# Nanobody side chains at the surface of a fasciclin protein

The target is Beta-Ig-H3/fasciclin from Streptomyces.

Target sequence: MLTLARLARLGLAVGAAAVLAAGLSTSAQAATGALRYFSISGQEFRITNPSDNVCINLQVRPDLIANQTDKTMSVYSGADCTAFVLNLEPGRSVAHIGGPRSVRFIG

Starting nanobody, numbered sequentially along the chain: QLQLVESGGGLVQAGGSMRLSCAASGSISGYIMGWHRQAPGKQRELVAAIPGSSTIYDDSVKGRFTISRDNTKNTVYLQMNSLKVEDTAVYYCARFNGRGGYPDYWGQGTQVTVSS

Computed backbone of the complex, before any changes:
Amino acid sequence: MLTLARLARLGLAVGAAAVLAAGLSTSAQAATGALRYFSISGQEFRITNPSDNVCINLQVRPDLIANQTDKTMSVYSGADCTAFVLNLEPGRSVAHIGGPRSVRFIG
Amino acid sequence: QLQLVESGGGLVQAGGSMRLSCAASGSISGYIMGWHRQAPGKQRELVAAIPGSSTIYDDSVKGRFTISRDNTKNTVYLQMNSLKVEDTAVYYCARFNGRGGYPDYWGQGTQVTVSS
């Protein structure tokens, strides 16, 4: 019937969008595992299987952030992935003063 | 001016166990507590932390180390099992700042040496 209709959400009616769906698959890539971060009072916030290559603004400025995913995470002190601080590799955690505001997983 | 004093370090054979203690001169209740380590020529790295009722472990120690706390004694522990030569480092206890802008508190460190 309309295998192409689902691909039209990228502006293509169907068949050609199968090629564009390969690009969507790339953009839909995600890290496996959890980003865990903790407020100054120790309250946990968690993002499971975070999307890669998109900026994620944190709900709070954490005192502790743990990359329990399979991908490297760039950490930023400003919102919207401004003011780079460090890369946090898979399985690593960091605590620091001032708390980061945003992160991006490298896919 | 909180003071943190680590104890329990020393020399141990690979495969052995060791328990570190961290005594605080004031309250640790309501704060994130953690253990860091620094091997020669390397940066200090987080080993384990205990935020609230949750625990966080670096992947290199997960399953071998256990962090715990006794808030009534203002004491934090690190039980280290199945020790490896690469666990050799100075281990530091830290209380993470519960108010933004104040520095973390660190102990003086205790040496852990794992021989093969």
């Amino acid at each position: 019937m309309l295998t192409l209709a689902r691909l039209a959400r990228l502006g293509l009616a169907v068949g050609a969008a199968a090629v564009l769906a390969a690009g969507l698959s790339t953009s839909a890539q995600a890290a496996t595992g959890a980003l865990r971060y903790f407020s100054i009072s120790g309250q946990e916030f968690r993002i499971t299987n975070p999307s890669d290559n998109v900026c994620i603004n944190l709900q709070v400025r954490p005192d502790l952030i743990a990359n329990q995913t399979d991908k490297t995470m760039s950490v930023y002190s400003g919102a919207d992935c401004t003011a780079f601080v460090l890369n946090l590799e898979p399985g690593r955690s960091v605590a620091h003063i001032g708390g980061p505001r945003s992160v991006r997983f490298i896919g | 001016q909180l003071q943190l004093v680590e104890s329990g370090g020393g020399l141990v054979q690979a495969g052995g166990s060791m328990r570190l203690s961290c005594a605080a001169s004031g309250s640790i209740s309501g704060y994130i507590m953690g253990w860091h380590r620094q091997a020669p020529g390397k940066q200090r790295e987080l080993v384990a932390a205990i935020p609230g009722s949750s625990t966080i472990y670096d992947d290199s120690v997960k399953g071998r180390f256990t962090i715990s706390r006794d808030n009534t004694k203002n004491t934090v522990y690190l039980q280290m099992n199945s020790l490896k030569v690469e666990d050799t480092a100075v281990y530091y206890c830290a209380r993470f700042n519960g108010r933004g802008g104040y520095p973390d508190y660190w102990g003086q460190g205790t040496q852990v040496t794992v021989s093969s």

All structures and effects on binding come from a model's predictions and its scoring of the interface, not from measurements.

## CDR3 and CDR2

Step 1 makes N97S/P103S in the binder's CDR3, and predicted affinity is lower. Asn97 only grazes target Asp63, and Ser97 finds no lasting partner. Ser103, unlike the proline it replaces, hydrogen-bonds to the backbone of target Ser93, including through its own backbone. However, the nanobody now docks differently, so these bonds are not simply added to the old interface. The start remains the running best.

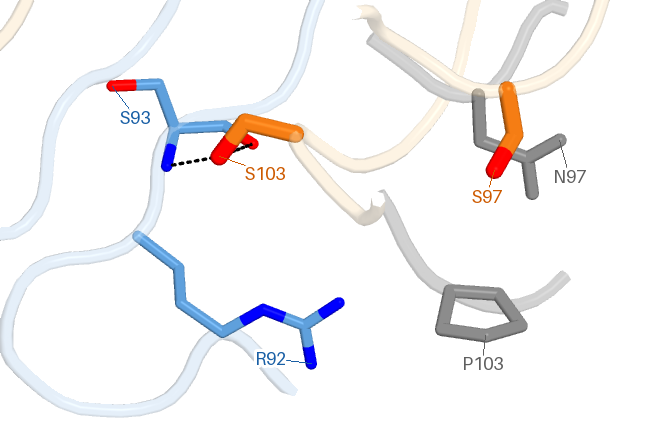
N97S/P103S near target Arg92 and Ser93, with the old binder laid onto the new pose, old side chains in gray, new ones in orange and target residues in blue. Here and below, any dashes link polar atoms that lie close in one sampled model; the description keeps to bonds found in a majority of the models.

Step 2, F96S in CDR3, is superior by the score and becomes the running best. Binder Phe96 rests against target Leu64 and Ala95, whereas serine just brushes target Ile40, Asp63 and His96. The gain comes despite the lost hydrophobic packing and a new, normally unfavorable approach of binder Asp104 to target Asp63. One inference is that a small residue lets the rest of the binder settle better.

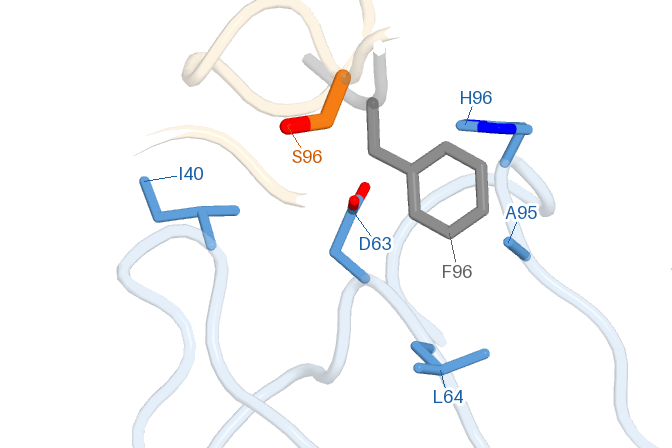
F96S among target Ile40, Asp63, Leu64, Ala95 and His96.

In step 3, S54K/S96F gives a far lower predicted affinity. In CDR2, Ser54 lies against target Phe38, while the longer lysine meets target Ser41 instead. The restored Phe96 covers target Leu64, Ser93, Val94 and Ala95, but the pose shifts, and binder Ile32, Ala49 and Asp58 lose their packing against target Asp63, Leu64 and Arg92, respectively. This agrees with step 2, although the lysine may share the blame.

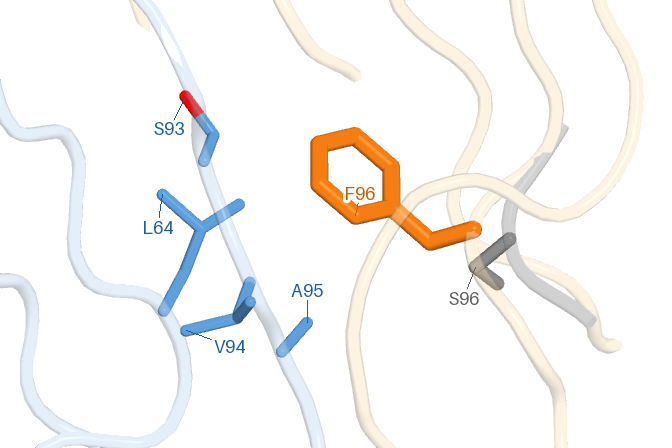
S96F beside target Leu64, Ser93, Val94 and Ala95, with the old binder laid onto the new pose.

## CDR2 and the patch around target Phe38

Step 4 introduces P51R, which is far inferior by the score. Binder Pro51 sits on the hydrophobic side chains of target Phe38 and Leu64. With arginine, the model cannot place the nanobody reliably, so there are no new contacts to interpret. A long, charged side chain is plausibly a poor match for this nonpolar patch.

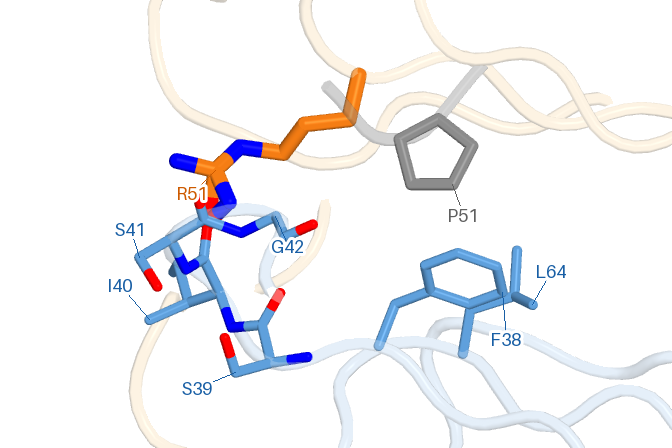
P51R with target Phe38 through Gly42 and Leu64.

Predicted affinity is also much lower for S54G/I56H in step 5. Binder Ile56 spans target Arg36, Phe38, Leu64 and Ala66; of these, histidine keeps only Leu64, and it hydrogen-bonds to target Ser93. Gly54 gives up serine's contact with target Phe38. Elsewhere, binder Ile32 leaves target Gly42 and Leu64, and target His96 hydrogen-bonds to binder Ile32 and His36 instead of Asp104. The new polar contacts apparently cannot replace the lost packing, but neither mutation is tested alone.

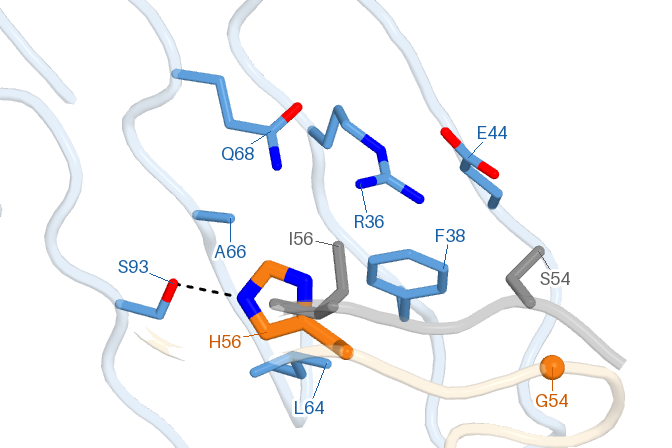
S54G/I56H with target residues including Arg36, Phe38, Leu64, Ala66 and Ser93.

Step 6 tries P51Y, and the variant is far inferior by the score. The tyrosine lies against target Gly42 rather than proline's partners, Phe38 and Leu64, and binder Ala49 also comes away from Leu64. An aromatic ring might seem a natural partner for phenylalanine, but this one is probably too large for the space.

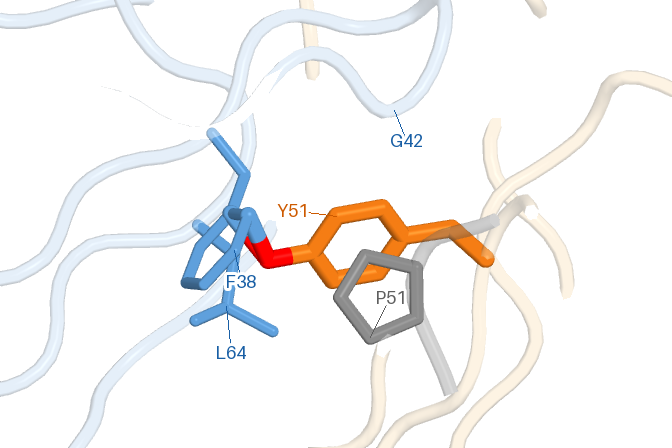
P51Y beside target Phe38, Gly42 and Leu64.

With P51E/D58G in step 7, predicted affinity is far lower. Glutamate puts a charge where binder Pro51 meets the hydrophobic patch, and glycine removes the carboxylate through which binder Asp58 forms a salt bridge with target Arg92. Either could be costly, and the model yields no dependable arrangement of the complex to help separate them.

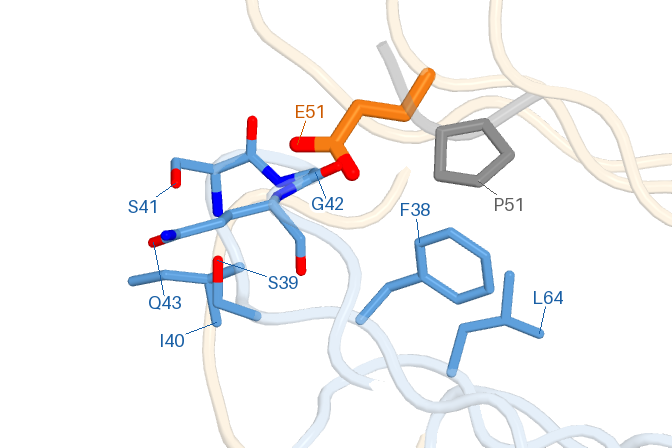
P51E near target Phe38 through Gln43 and Leu64, with the variant laid onto the earlier design's pose.

## Across the CDR loops

Step 8, D104M in CDR3, leaves predicted affinity essentially unchanged, so the F96S design remains the running best. Binder Asp104 touches and hydrogen-bonds to target His96, but lies near the negative charge of target Asp63. Methionine keeps the packing while dropping both the hydrogen bond and the repulsion, and binder Trp106 loses contact with the same histidine. These gains and losses may cancel.

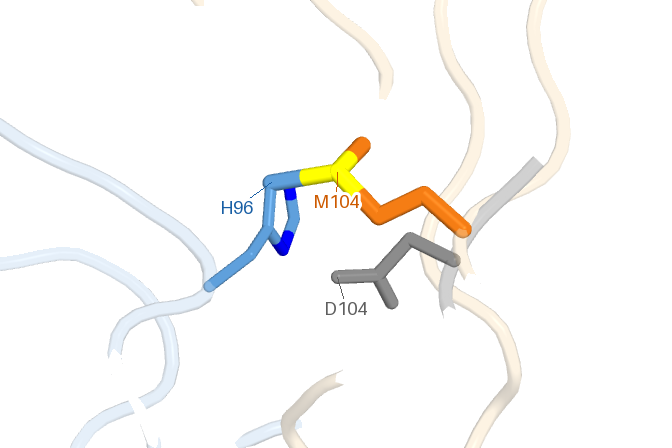
D104M next to target His96.

Step 9 combines M33V/P103S, in CDR1 and CDR3, and is superior by the score; both mutations join the running best. Neither position holds a steady contact with the target before or after, and binder Ala49 and Pro51 actually lose their packing on target Leu64. The contacts do not explain the gain. An effect on loop shape is possible, but it cannot be assigned to either mutation.

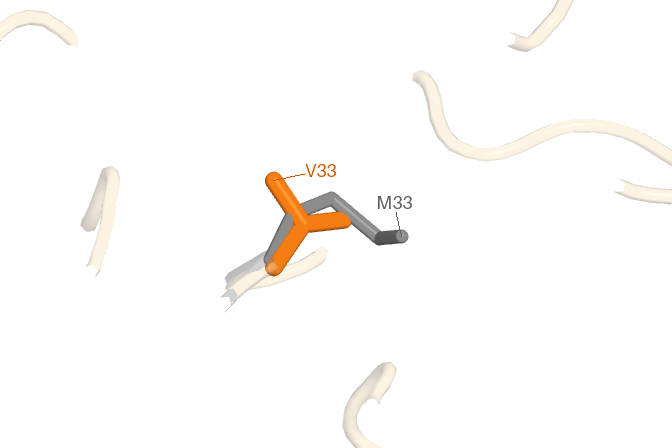
M33V, with no target residue close enough to be drawn.

P51T, in step 10, makes predicted affinity much lower. Threonine retains proline's contact with target Phe38 and adds target Gly42. Nearby, binder Ala49 regains target Leu64, while binder Ile56 loses it and picks up target Arg36. Threonine is close to proline in size, so its hydroxyl or its branching next to the backbone may be what suits this patch poorly.

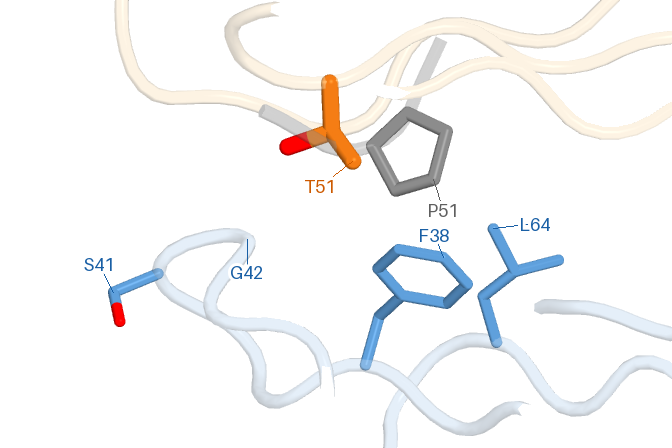
P51T with target Phe38, Ser41, Gly42 and Leu64.

Step 11 makes D104A, and its higher predicted affinity makes it the running best. Alanine stays against target His96 without aspartate's hydrogen bond. Meanwhile, binder Leu46 reaches target Leu64, and binder Tyr102 reaches target Arg61 and Pro62. Since methionine brings no gain in step 8, albeit in an earlier background, removing the charge seems insufficient. A short side chain may also be needed to let the neighbors close in.

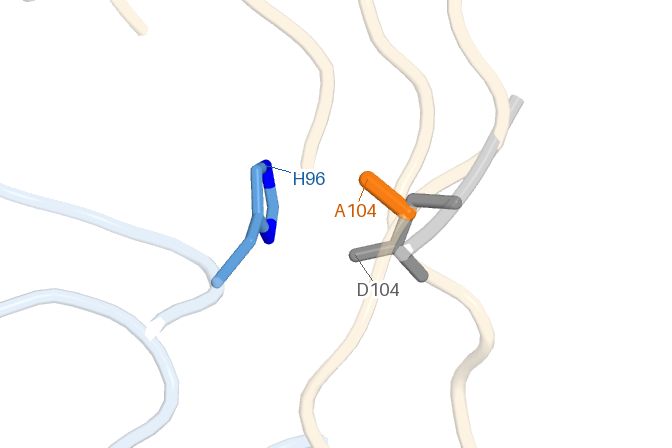
D104A next to target His96.

In step 12, P51L is inferior by the score. Leucine touches target Leu64 as well as proline's partner Phe38, but binder Ser54 loses both its packing on Phe38 and its hydrogen bond to target Glu44. Binder Ile32 also leaves target Gly42. Nonpolar character may explain why the penalty is milder than threonine's, while the extra bulk appears to displace the neighbors.

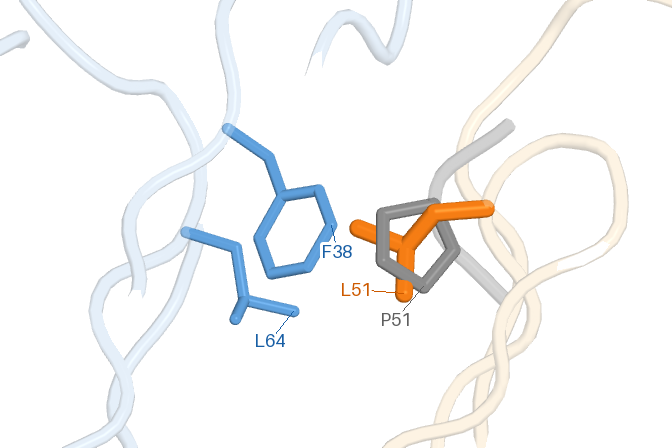
P51L beside target Phe38 and Leu64.

## CDR3 and target His96

Step 13 brings A94L/S96H, for which predicted affinity is lower. Both small CDR3 residues only skim the target, and their replacements engage it more fully. Leu94 presses on target His96, while the binder's new histidine hydrogen-bonds to target Asp63 and lies against target Asp63, Leu64 and His96. However, binder Ile32 loses Asp63, and binder Tyr102 loses its backbone hydrogen bond with target Gly98. The local gains seem to come at the expense of the surrounding fit.

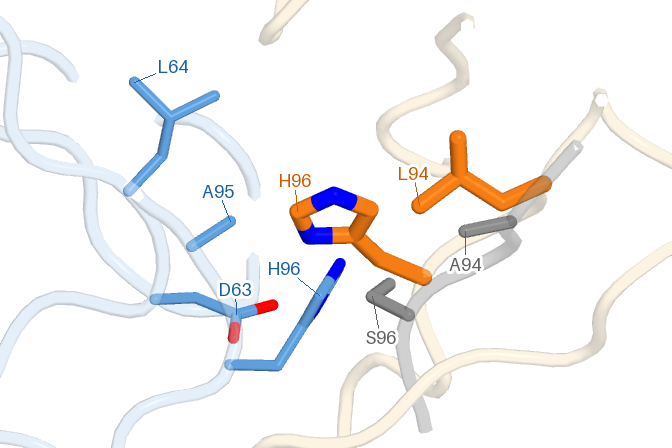
A94L/S96H among target Asp63, Leu64, Ala95 and His96.

The single mutation S96L in step 14 is inferior by the score. Like serine, leucine makes only glancing contact with target Asp63 and His96, and it also grazes target Ala95. Binder Tyr102, meanwhile, comes off target Ile40, Arg61 and Pro62. Together with step 2, this suggests that bulk at binder position 96 disturbs how the loop sits.

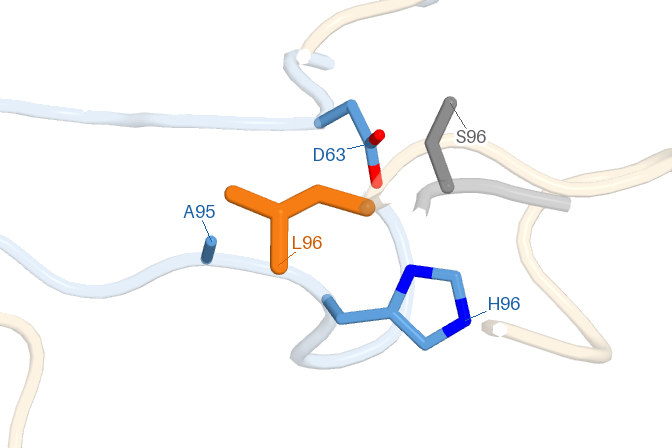
S96L near target Asp63, Ala95 and His96.

## The loops facing target Phe38 and Ile40

Step 15 places P51W/I56Y in CDR2, and predicted affinity is far lower. Tryptophan extends beyond proline's contact with target Phe38 to Gly42 and Leu64, but Tyr56 abandons isoleucine's site on target Phe38, Leu64 and Ala66 for Ser93. Binder Ser54 loses target Phe38 and Glu44, while binder Ile32 and His36 gain hydrogen bonds to target His96. The resemblance to step 5 suggests that a ring at position 56 rearranges the interface, although both steps include a second mutation.

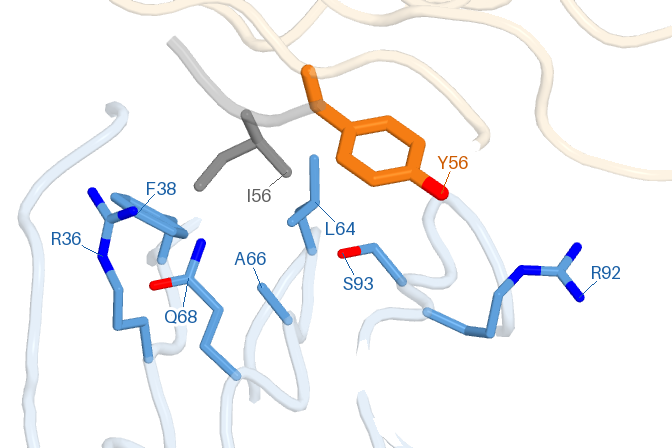
I56Y with target residues including Phe38, Leu64, Ala66 and Ser93.

G98L, in step 16, is about level with the running best by the score and is not kept. The binder's CDR3 glycine hardly reaches target Ile40, whereas leucine rests against it. The two aliphatic side chains are chemically well matched, but the added contact brings no evident benefit.

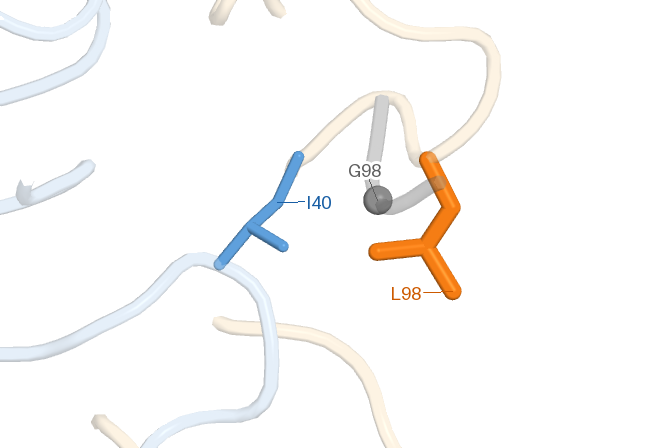
G98L beside target Ile40.

Step 17 tests Y102V, and predicted affinity hardly changes, so tyrosine stays. Binder Tyr102 spreads over target Ile40, Arg61, Pro62, Asp63, Gly98 and Gly99, and shares a backbone hydrogen bond with target Gly98. Valine maintains none of this. The contacts leave the tie unexplained, a reminder that a broad footprint need not make a residue essential.

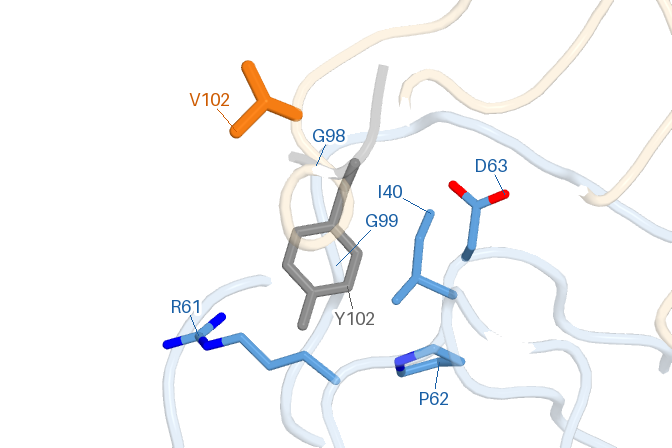
Y102V with target Ile40, Arg61, Pro62, Asp63, Gly98 and Gly99.

The pair S96Y/G98Y in step 18 is far inferior by the score. In place of the light touches of serine and glycine, Tyr96 leans on target Ala95 and His96, and Tyr98 on target Ile40. As in step 13, binder Ile32 loses target Asp63, and binder Tyr102 loses its backbone bond to target Gly98. Crowding at binder position 96 would fit the other variants, but a cost from Tyr98 cannot be excluded.

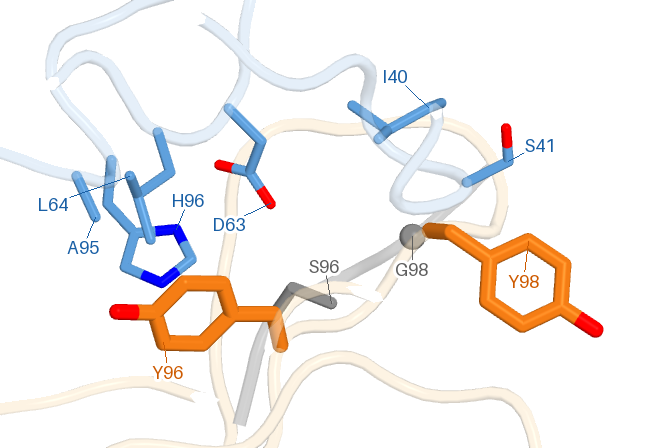
S96Y/G98Y with target residues including Ile40, Asp63, Ala95 and His96.

Step 19, P51A, gives about the same predicted affinity, and proline is retained. Alanine preserves the contact with target Phe38, while target Leu64 gains binder Ile32 and Ala49 and loses binder Leu46. The proline ring itself therefore seems dispensable, provided the replacement is small and nonpolar.

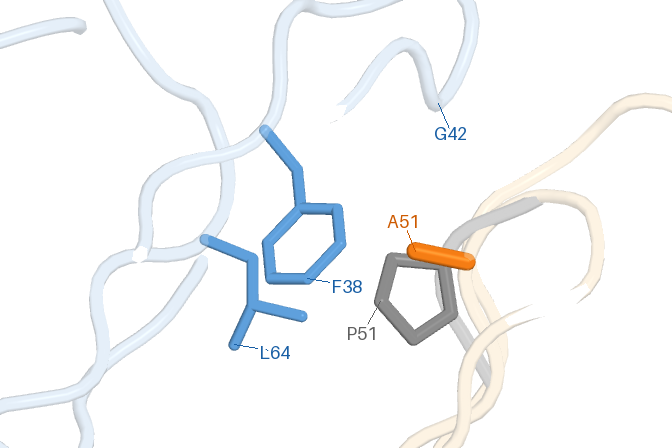
P51A beside target Phe38, Gly42 and Leu64.

## The whole interface

The best design overall comes from step 11 and carries M33V/F96S/P103S/D104A. Its predicted affinity is far higher than that of the start, and its interface is modelled with confidence.

Final sequence: QLQLVESGGGLVQAGGSMRLSCAASGSISGYIVGWHRQAPGKQRELVAAIPGSSTIYDDSVKGRFTISRDNTKNTVYLQMNSLKVEDTAVYYCARSNGRGGYSAYWGQGTQVTVSS

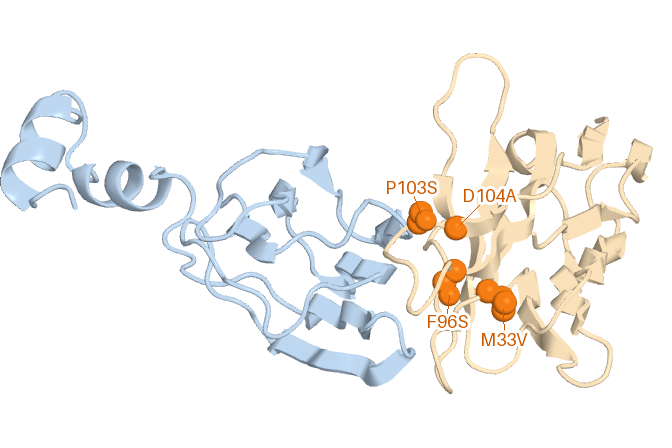
The final complex, with the target in pale blue, the binder in pale orange and side chains that differ from the start as orange spheres.

The predictions favor a compact CDR2 against the target's hydrophobic strand residues Phe38, Leu64 and Ala66. Binder position 51 does best with proline or alanine, and the larger or polar replacements all fare worse. Ile56 supplies aliphatic packing, and Ser54 touches target Phe38 while hydrogen-bonding to target Glu44. Beside this patch, binder Glu45 and Asp58 form salt bridges with target Arg92, and the backbone of binder Asp59 pairs with target Gly91. Binder Ile32 adds packing on target Gly42 and Asp63, as does binder Leu46 on target Leu64 and Ser93. The evidence for positions 54, 56 and 58 comes from paired mutations, and positions 32, 45, 46 and 59 are never varied.

In CDR3, the predictions favor small residues near target Asp63 and His96: serine at binder position 96 and alanine at 104, with framework Trp106 also against the histidine. Val33 and Ser103 are favored as a pair, while leucine at 98 and valine at 102 are each tolerated. The changes to avoid are bulk or polarity at 51, large side chains at 96 and probably rings at 56, since the contacts they gain tend to come with losses elsewhere in the modelled interface.